Engineer: How does a binder cover a helical patch of alanine, methionine and isoleucine while also suiting the charged side chains around it? The target is a response regulator transcription factor from Sphingomonas, and the binder is a 67-residue minibinder.

Target sequence: MTTPPSILVVDDHPICAAALSMASRAVDGEAVVTTVSTMTEVETALRERRFDLVLLDLMLPDVNGLSGLAMVRSLSSATPVAIVSGRDDMTTIRQGRGLGAKGFISKSAEIDEMIAAIRVILAGGQWFPDAAMADGAGTEHEDLARRLGELSTAQLRVLRAIAGGQQNKQIAYELGLAEPTIKSHLAAIFRKLAVGNRTQAVLAFQALEARGDETP

Starting binder: PSKVEESIILLKQFFKIFEKTLPIVLKAAADSGDEERAKRIIKRFLESFEEQFNRLLEKITKFLLSN

The two are predicted to dock like this:
Amino acid sequence: MTTPPSILVVDDHPICAAALSMASRAVDGEAVVTTVSTMTEVETALRERRFDLVLLDLMLPDVNGLSGLAMVRSLSSATPVAIVSGRDDMTTIRQGRGLGAKGFISKSAEIDEMIAAIRVILAGGQWFPDAAMADGAGTEHEDLARRLGELSTAQLRVLRAIAGGQQNKQIAYELGLAEPTIKSHLAAIFRKLAVGNRTQAVLAFQALEARGDETP
Amino acid sequence: PSKVEESIILLKQFFKIFEKTLPIVLKAAADSGDEERAKRIIKRFLESFEEQFNRLLEKITKFLLSN
């Protein structure tokens, strides 16, 4: 006997959140749909219970771009995530796929397309434009995104903190960790990202935040 | 357009979502073959509609009262 799917809708734009929430109900009338509007709320929700799908807007008040996807993937690697974005350039879509997203839904999509996408992804499939699945164009961008997606939640928090200009001592204090532990996280981050130093790691993270930002 | 006109546009967009999804949900309820399941399907849809309407209402109120 199959339990009803549990779907997390993450969007702070009321019209888009409504469309996704109601499309989810149209896919499965028994679905349990939870709507949140910040990454902080996402972290709380994913800690408290399991979801069968996360519908993630890339523009949130407390995180921008594909860094939000990286955080969700790190918190729950088994949960399928579909990106919802008004920005549909192929580089952004391919990098989202590289971070492990199972689909991309345009904010301008009609309700029927949203229903179709949600149904396919809940069934274990993927929902991407054919062009995003073709050839190796953008493969190097997918490689960086994939590496960022392999970071642990702790490593992503450290990387975000150094991108914000924080020093190791401050990060250790705020995370409740020893400073040598922060240094170990940084060493692991540099290895996983294939970068040589702090500056290169910060540039990689900032590029990820810039992609999926709806500002041109 | 005025703040009132933009708020009307948002409300029209919101109710269009309801108009497009309601028939699908009612068909699912009709196809369930069980009165309690049908009631649950419709109730959950209406609860989601109310939740999303309240979120929109907060945005519209702030917008109408903004400088």

Analyst: This design lays two helices across the patch, which includes target Ala18 and Met22 and is bordered by Arg25, Glu30 and Glu110. The complexes are modelled and the outcomes predicted, with nothing measured. Each trial is built on, and compared with, the best design so far, called the reference.

Engineer: What happens when binder Phe45 goes to Pro?

Analyst: Predicted affinity decreases sharply. Phe45, on the second helix, lies against target Met22 and Arg25, and with proline no reliable bound arrangement emerges. Proline removes the ring and lacks a backbone amide hydrogen, so it probably harms both packing and helix.

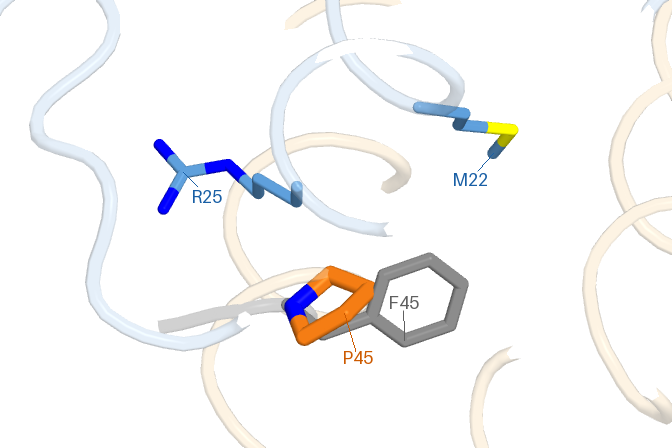
Phe45 to Pro beside target Met22 and Arg25, with the old side chain gray, the new one orange and target residues blue. Throughout, dashed lines are the polar contacts of just the one model drawn; some don't hold up in repeat predictions, and the text doesn't count them.

Engineer: And Phe14 to Val, on the binder's first helix?

Analyst: Predicted binding is about the same. The ring rests on target Ala18 and Met22, whereas valine only grazes Ile15 and Ala18. That ring's packing seems dispensable, but the start remains the reference.

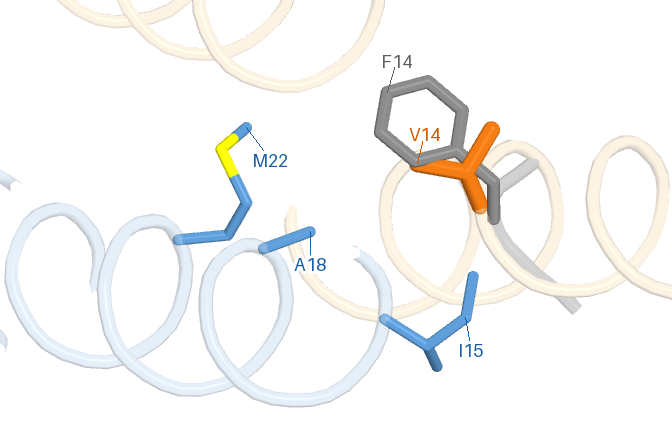
Phe14 to Val, with target Ile15, Ala18 and Met22.

Engineer: What about binder Thr21 to Tyr together with Phe49 to Met?

Analyst: The pair comes out far behind in the prediction. Both original residues touch target Met22, Thr21 also meets Ile111, and the mutant cannot be placed with confidence. A bulky tyrosine may crowd the interface, although this trial cannot separate the two mutations.

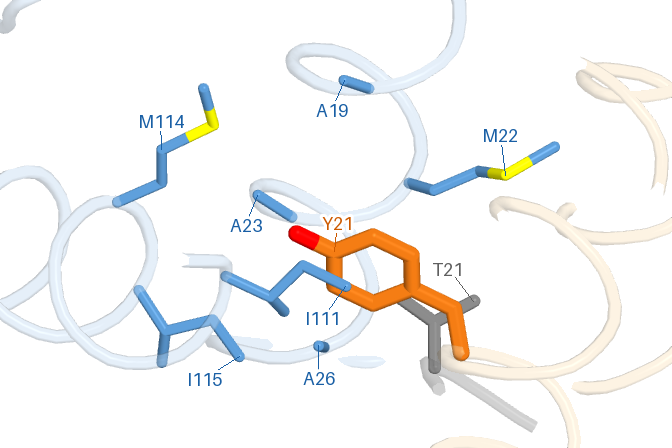
Thr21 to Tyr among target residues including Met22, Ala26 and Ile111.

Engineer: How does binder Arg55 to Leu fare?

Analyst: It is predicted to diminish binding. From the second helix, arginine hydrogen-bonds to the backbone of target Asp11 and leans on Thr35. Leucine keeps no lasting contact, plausibly because it is shorter and its side chain cannot donate a hydrogen bond.

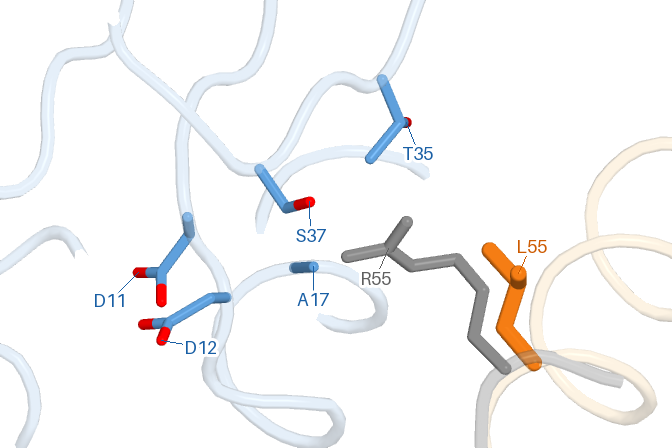
Arg55 to Leu near target Asp11, Thr35 and Ser37.

Engineer: What does binder Phe45 to Asn do?

Analyst: Predicted affinity decreases greatly. Asparagine loses the contact with target Met22 and hardly reaches Arg25. Taken with the proline result, this suggests that the large nonpolar surface matters, beyond any effect on the helix.

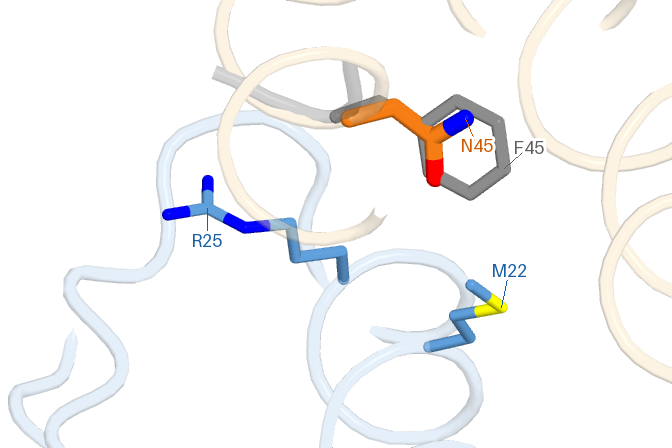
Phe45 to Asn, with target Met22 and Arg25.

Engineer: And binder Ser48 to Thr?

Analyst: This is predicted to boost binding, and it becomes the reference. Threonine keeps serine's hydrogen bond to target Arg25 and adds packing against Ser21 and Arg25. Its extra methyl group probably fills space between the second helix and the target.

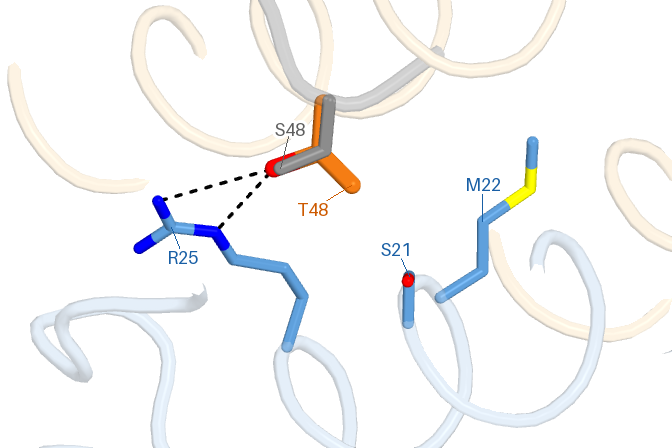
Ser48 to Thr beside target Ser21, Met22 and Arg25.

Engineer: With Thr48 in place, what about binder Lys20 to Arg?

Analyst: The prediction is level, so lysine stays. Either side chain reaches from the first helix to form a salt bridge with target Glu110 and rest against Ile111. Both offer a positive charge on a long stem, which may be all that is needed.

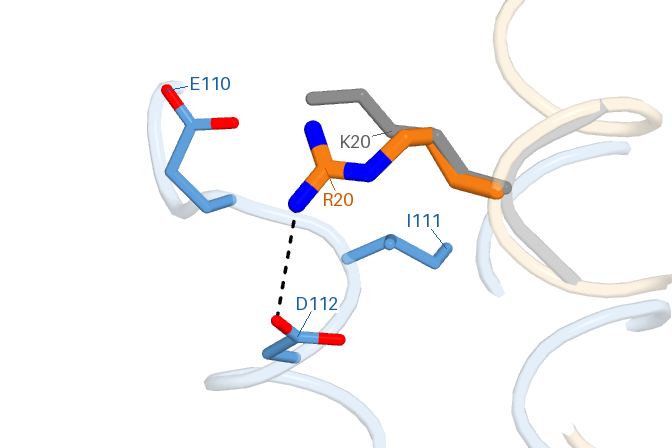
Lys20 to Arg, with target Glu110, Ile111 and Asp112.

Engineer: What follows from binder Arg37 to Asn?

Analyst: It comes out behind in the prediction. Arg37, on the second helix, lies along target Glu30 and forms a salt bridge with it. Asparagine has no stable contact, and losing the charge attraction is a likely cost.

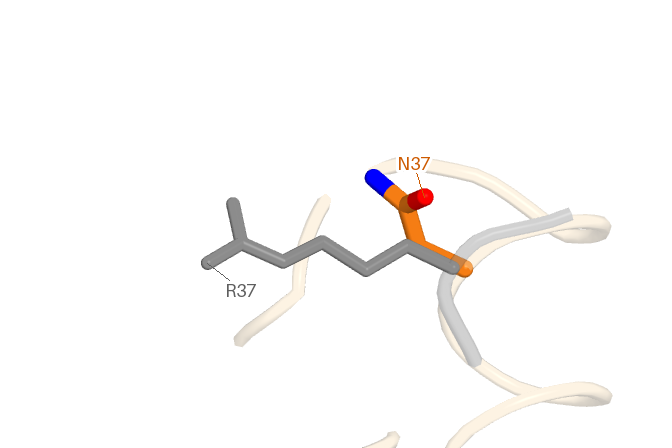
Arg37 to Asn, with the old binder laid onto the new pose and no target residue close enough to draw.

Engineer: How about binder Arg55 to Gln?

Analyst: Predicted affinity decreases. In this reference arginine only brushes target Asp11, Thr35 and Ser37, and glutamine brushes Thr35 alone. Such faint contacts explain little, but leucine and glutamine both remove a positive charge near Asp11, which may matter.

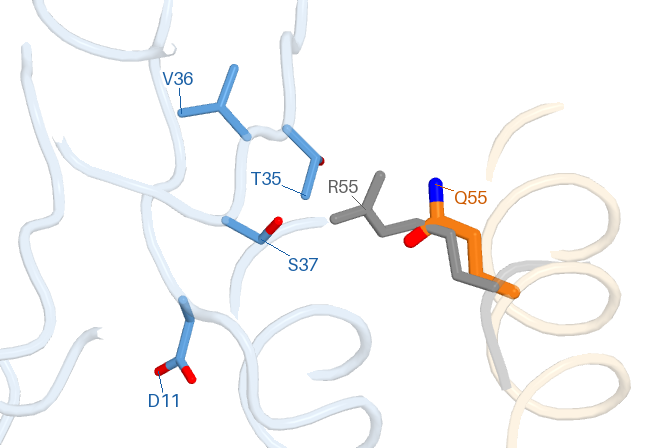
Arg55 to Gln near target Asp11, Thr35 and Ser37.

Engineer: And binder Phe49 to Ile?

Analyst: Predicted binding hardly moves, and the reference stands. Isoleucine still meets target Met22 from the second helix, so the ring appears unnecessary. Elsewhere, binder Leu10 loses contact with target Ile15, and binder Ile17 with target Ala18, at no evident net cost.

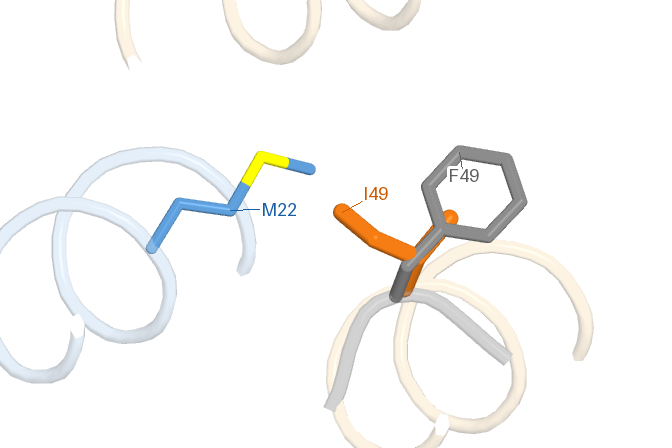
Phe49 to Ile beside target Met22.

Engineer: What does binder Ile41 to Leu give?

Analyst: It comes out even in the prediction and is not kept. This second-helix residue sits against target Gly29, and leucine also reaches Glu30 in the same loop. Binder Thr48 meanwhile shifts its packing from target Arg25 to Met22. Either isomer seems to serve.

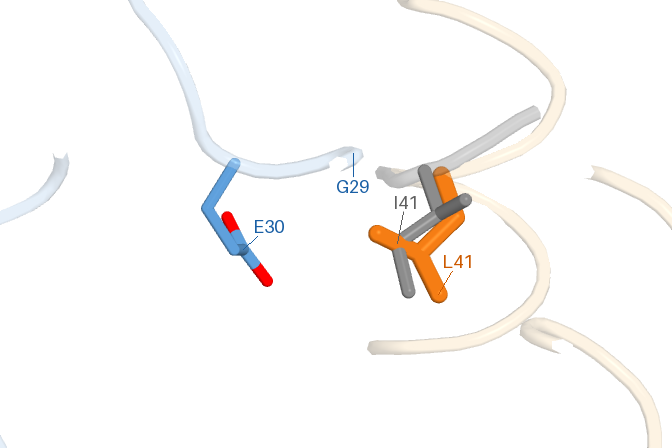
Ile41 to Leu, with target Gly29 and Glu30.

Engineer: What about binder Arg37 to Lys?

Analyst: Predicted affinity is essentially unchanged, and arginine stays. Lysine only skims target Glu30, without arginine's salt bridge. Since neutral asparagine falls behind, a positive charge nearby may count for more than the exact pairing.

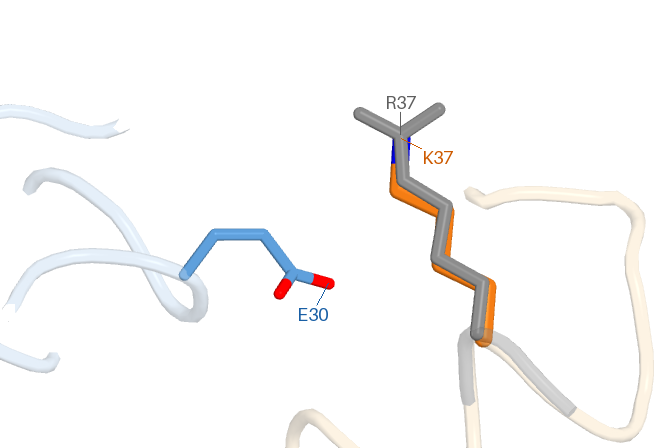
Arg37 to Lys near target Glu30.

Engineer: How do binder Lys20 to Arg and Thr21 to Leu fare together?

Analyst: They are predicted to diminish binding. Arg20 keeps target Ile111 but pairs with Asp112 instead of Glu110. Leu21 adds target Ala23 and Ile115 to threonine's contacts, yet binder Ile17, Ile24 and Thr48 lose their packing on target Ala18, Ala26 and Arg25 respectively, with Thr48 moving to Met22. Arg20 alone is neutral, so suspicion falls on leucine, whose bulk may shift the binder.

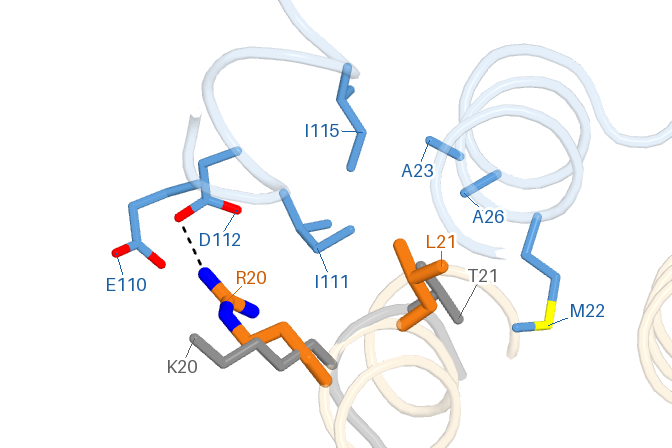
Thr21 to Leu and Lys20 to Arg, with target residues including Met22, Glu110, Ile111 and Asp112.

Engineer: And binder Ile17 to Met with Thr21 to Ile?

Analyst: That design comes out far behind in the prediction. On the first helix, Met17 trades target Ile15 for Ile111, while Ile21 keeps threonine's partners. Binder Phe14 replaces Leu10 against target Ile15, but binder Ile24 and Phe45 come away from target Ala26 and Arg25 respectively. The larger side chains may unsettle the fit, though neither can be blamed alone.

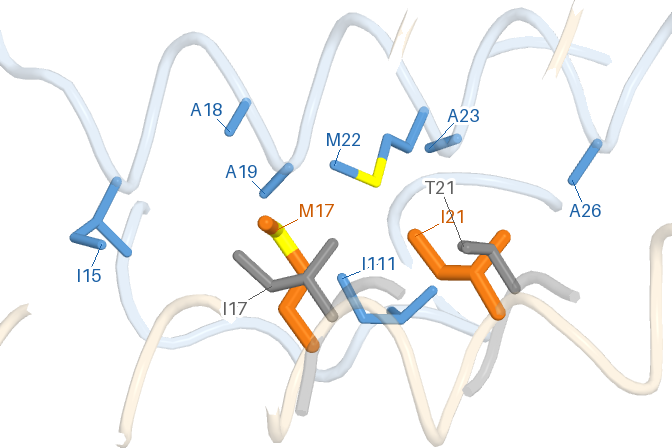
Ile17 to Met and Thr21 to Ile among target residues including Ile15, Ala18, Met22 and Ile111.

Engineer: What about binder Phe49 to Ala with Lys59 to His?

Analyst: Predicted affinity increases, and both mutations join Thr48 in the reference. Alanine scarcely reaches target Met22, where the ring rests. Further along the second helix, histidine sits against target Pro14 just as lysine does, and elsewhere binder Ile17 loses target Ala18. These contacts do not explain the gain, and neither mutation can take the credit separately.

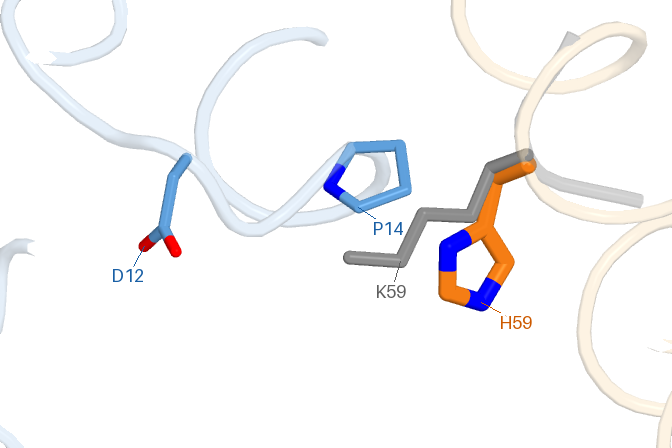
Lys59 to His beside target Asp12 and Pro14.

Engineer: How does binder Ile24 to Val do?

Analyst: Predicted binding holds steady, so isoleucine remains. Both residues meet target Ala26 from the first helix, and binder Ile17 regains target Ala18. The smaller branched side chain appears sufficient here.

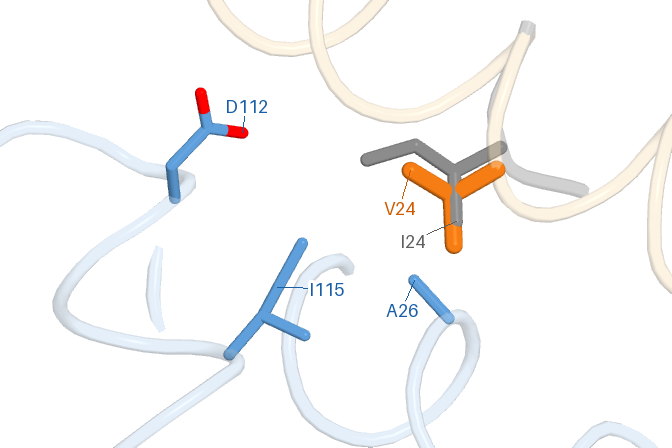
Ile24 to Val, with target Ala26, Asp112 and Ile115.

Engineer: And binder Leu10 to Glu with Thr21 to Ser?

Analyst: Predicted affinity decreases steeply. On the first helix, Glu10 presses against target Ile15, which leucine only grazes in this reference. Ser21 largely loses threonine's hold on target Met22 and Ile111, and binder Ile24 moves from target Ala26 to Ile115. A charge against a nonpolar side chain, the missing methyl group, or both could be responsible.

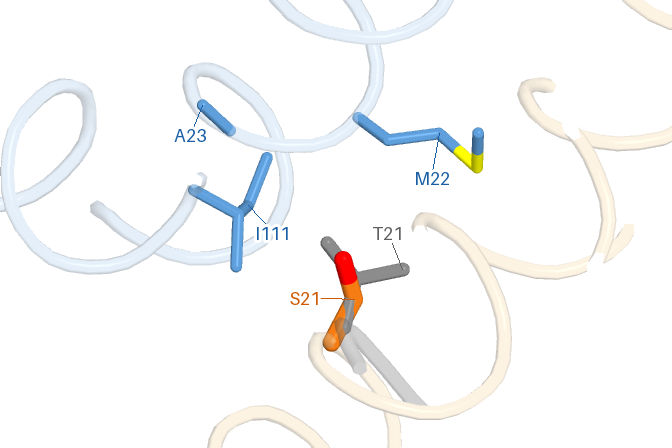
Thr21 to Ser near target Met22, Ala23 and Ile111.

Engineer: What happens with binder Arg44 to Gly?

Analyst: It comes out ahead in the prediction and becomes the reference. Arg44, on the second helix, forms a salt bridge with target Glu30 but also lies against target Arg25, bringing like charges together. Glycine gives up the bridge and hardly touches Arg25, and binder Thr48 loses its hydrogen bond to that residue. Relief of repulsion plausibly outweighs these losses, even though glycine usually destabilizes helices.

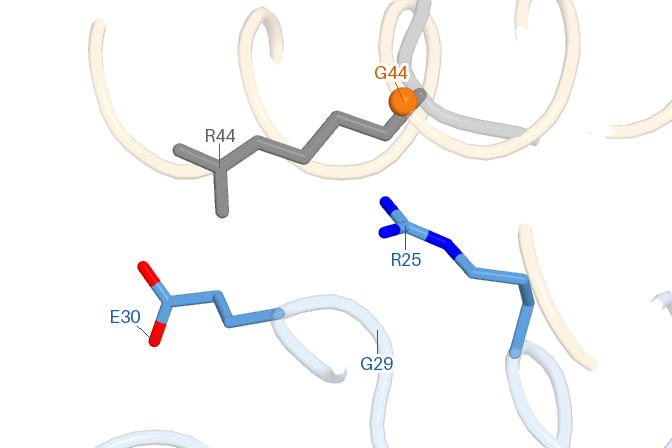
Arg44 to Gly, with target Arg25, Gly29 and Glu30.

Engineer: Which design is best overall?

Analyst: The one carrying Arg44 to Gly, Ser48 to Thr, Phe49 to Ala and Lys59 to His. It comes out far ahead of the start in the prediction, with a confidently modelled interface.

Its sequence: PSKVEESIILLKQFFKIFEKTLPIVLKAAADSGDEERAKRIIKGFLETAEEQFNRLLEHITKFLLSN

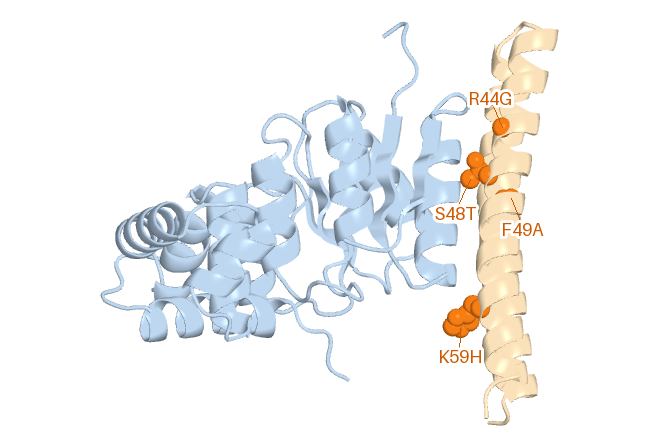
The whole final complex, with the target pale blue, the binder pale orange and side chains that differ from the start as orange spheres.

Engineer: So what does this target want from a binder?

Analyst: The predictions favor nonpolar cover around target Met22, with a large side chain like phenylalanine at binder position 45 and threonine at 48 against target Ser21 and Arg25. Binder Thr21 is best retained: every design replacing it falls behind, although each also carries another mutation. Binder positions 14 and 49 can each do without a ring, and 24 and 41 accept similar aliphatic residues. Binder Gln52 hydrogen-bonds to target Ala18, Ser21 and Thr35, and binder Leu56 covers target Pro14 and Ile15, but neither is tested.

Around the rim, the predictions favor positive binder residues: arginine or lysine at 37 near target Glu30, arginine at 55 near target Asp11, and either at 20 near target Glu110. They favor avoiding proline or a small polar residue at binder position 45, neutral replacements at 37 and 55, and an arginine at 44 that faces the target's own Arg25.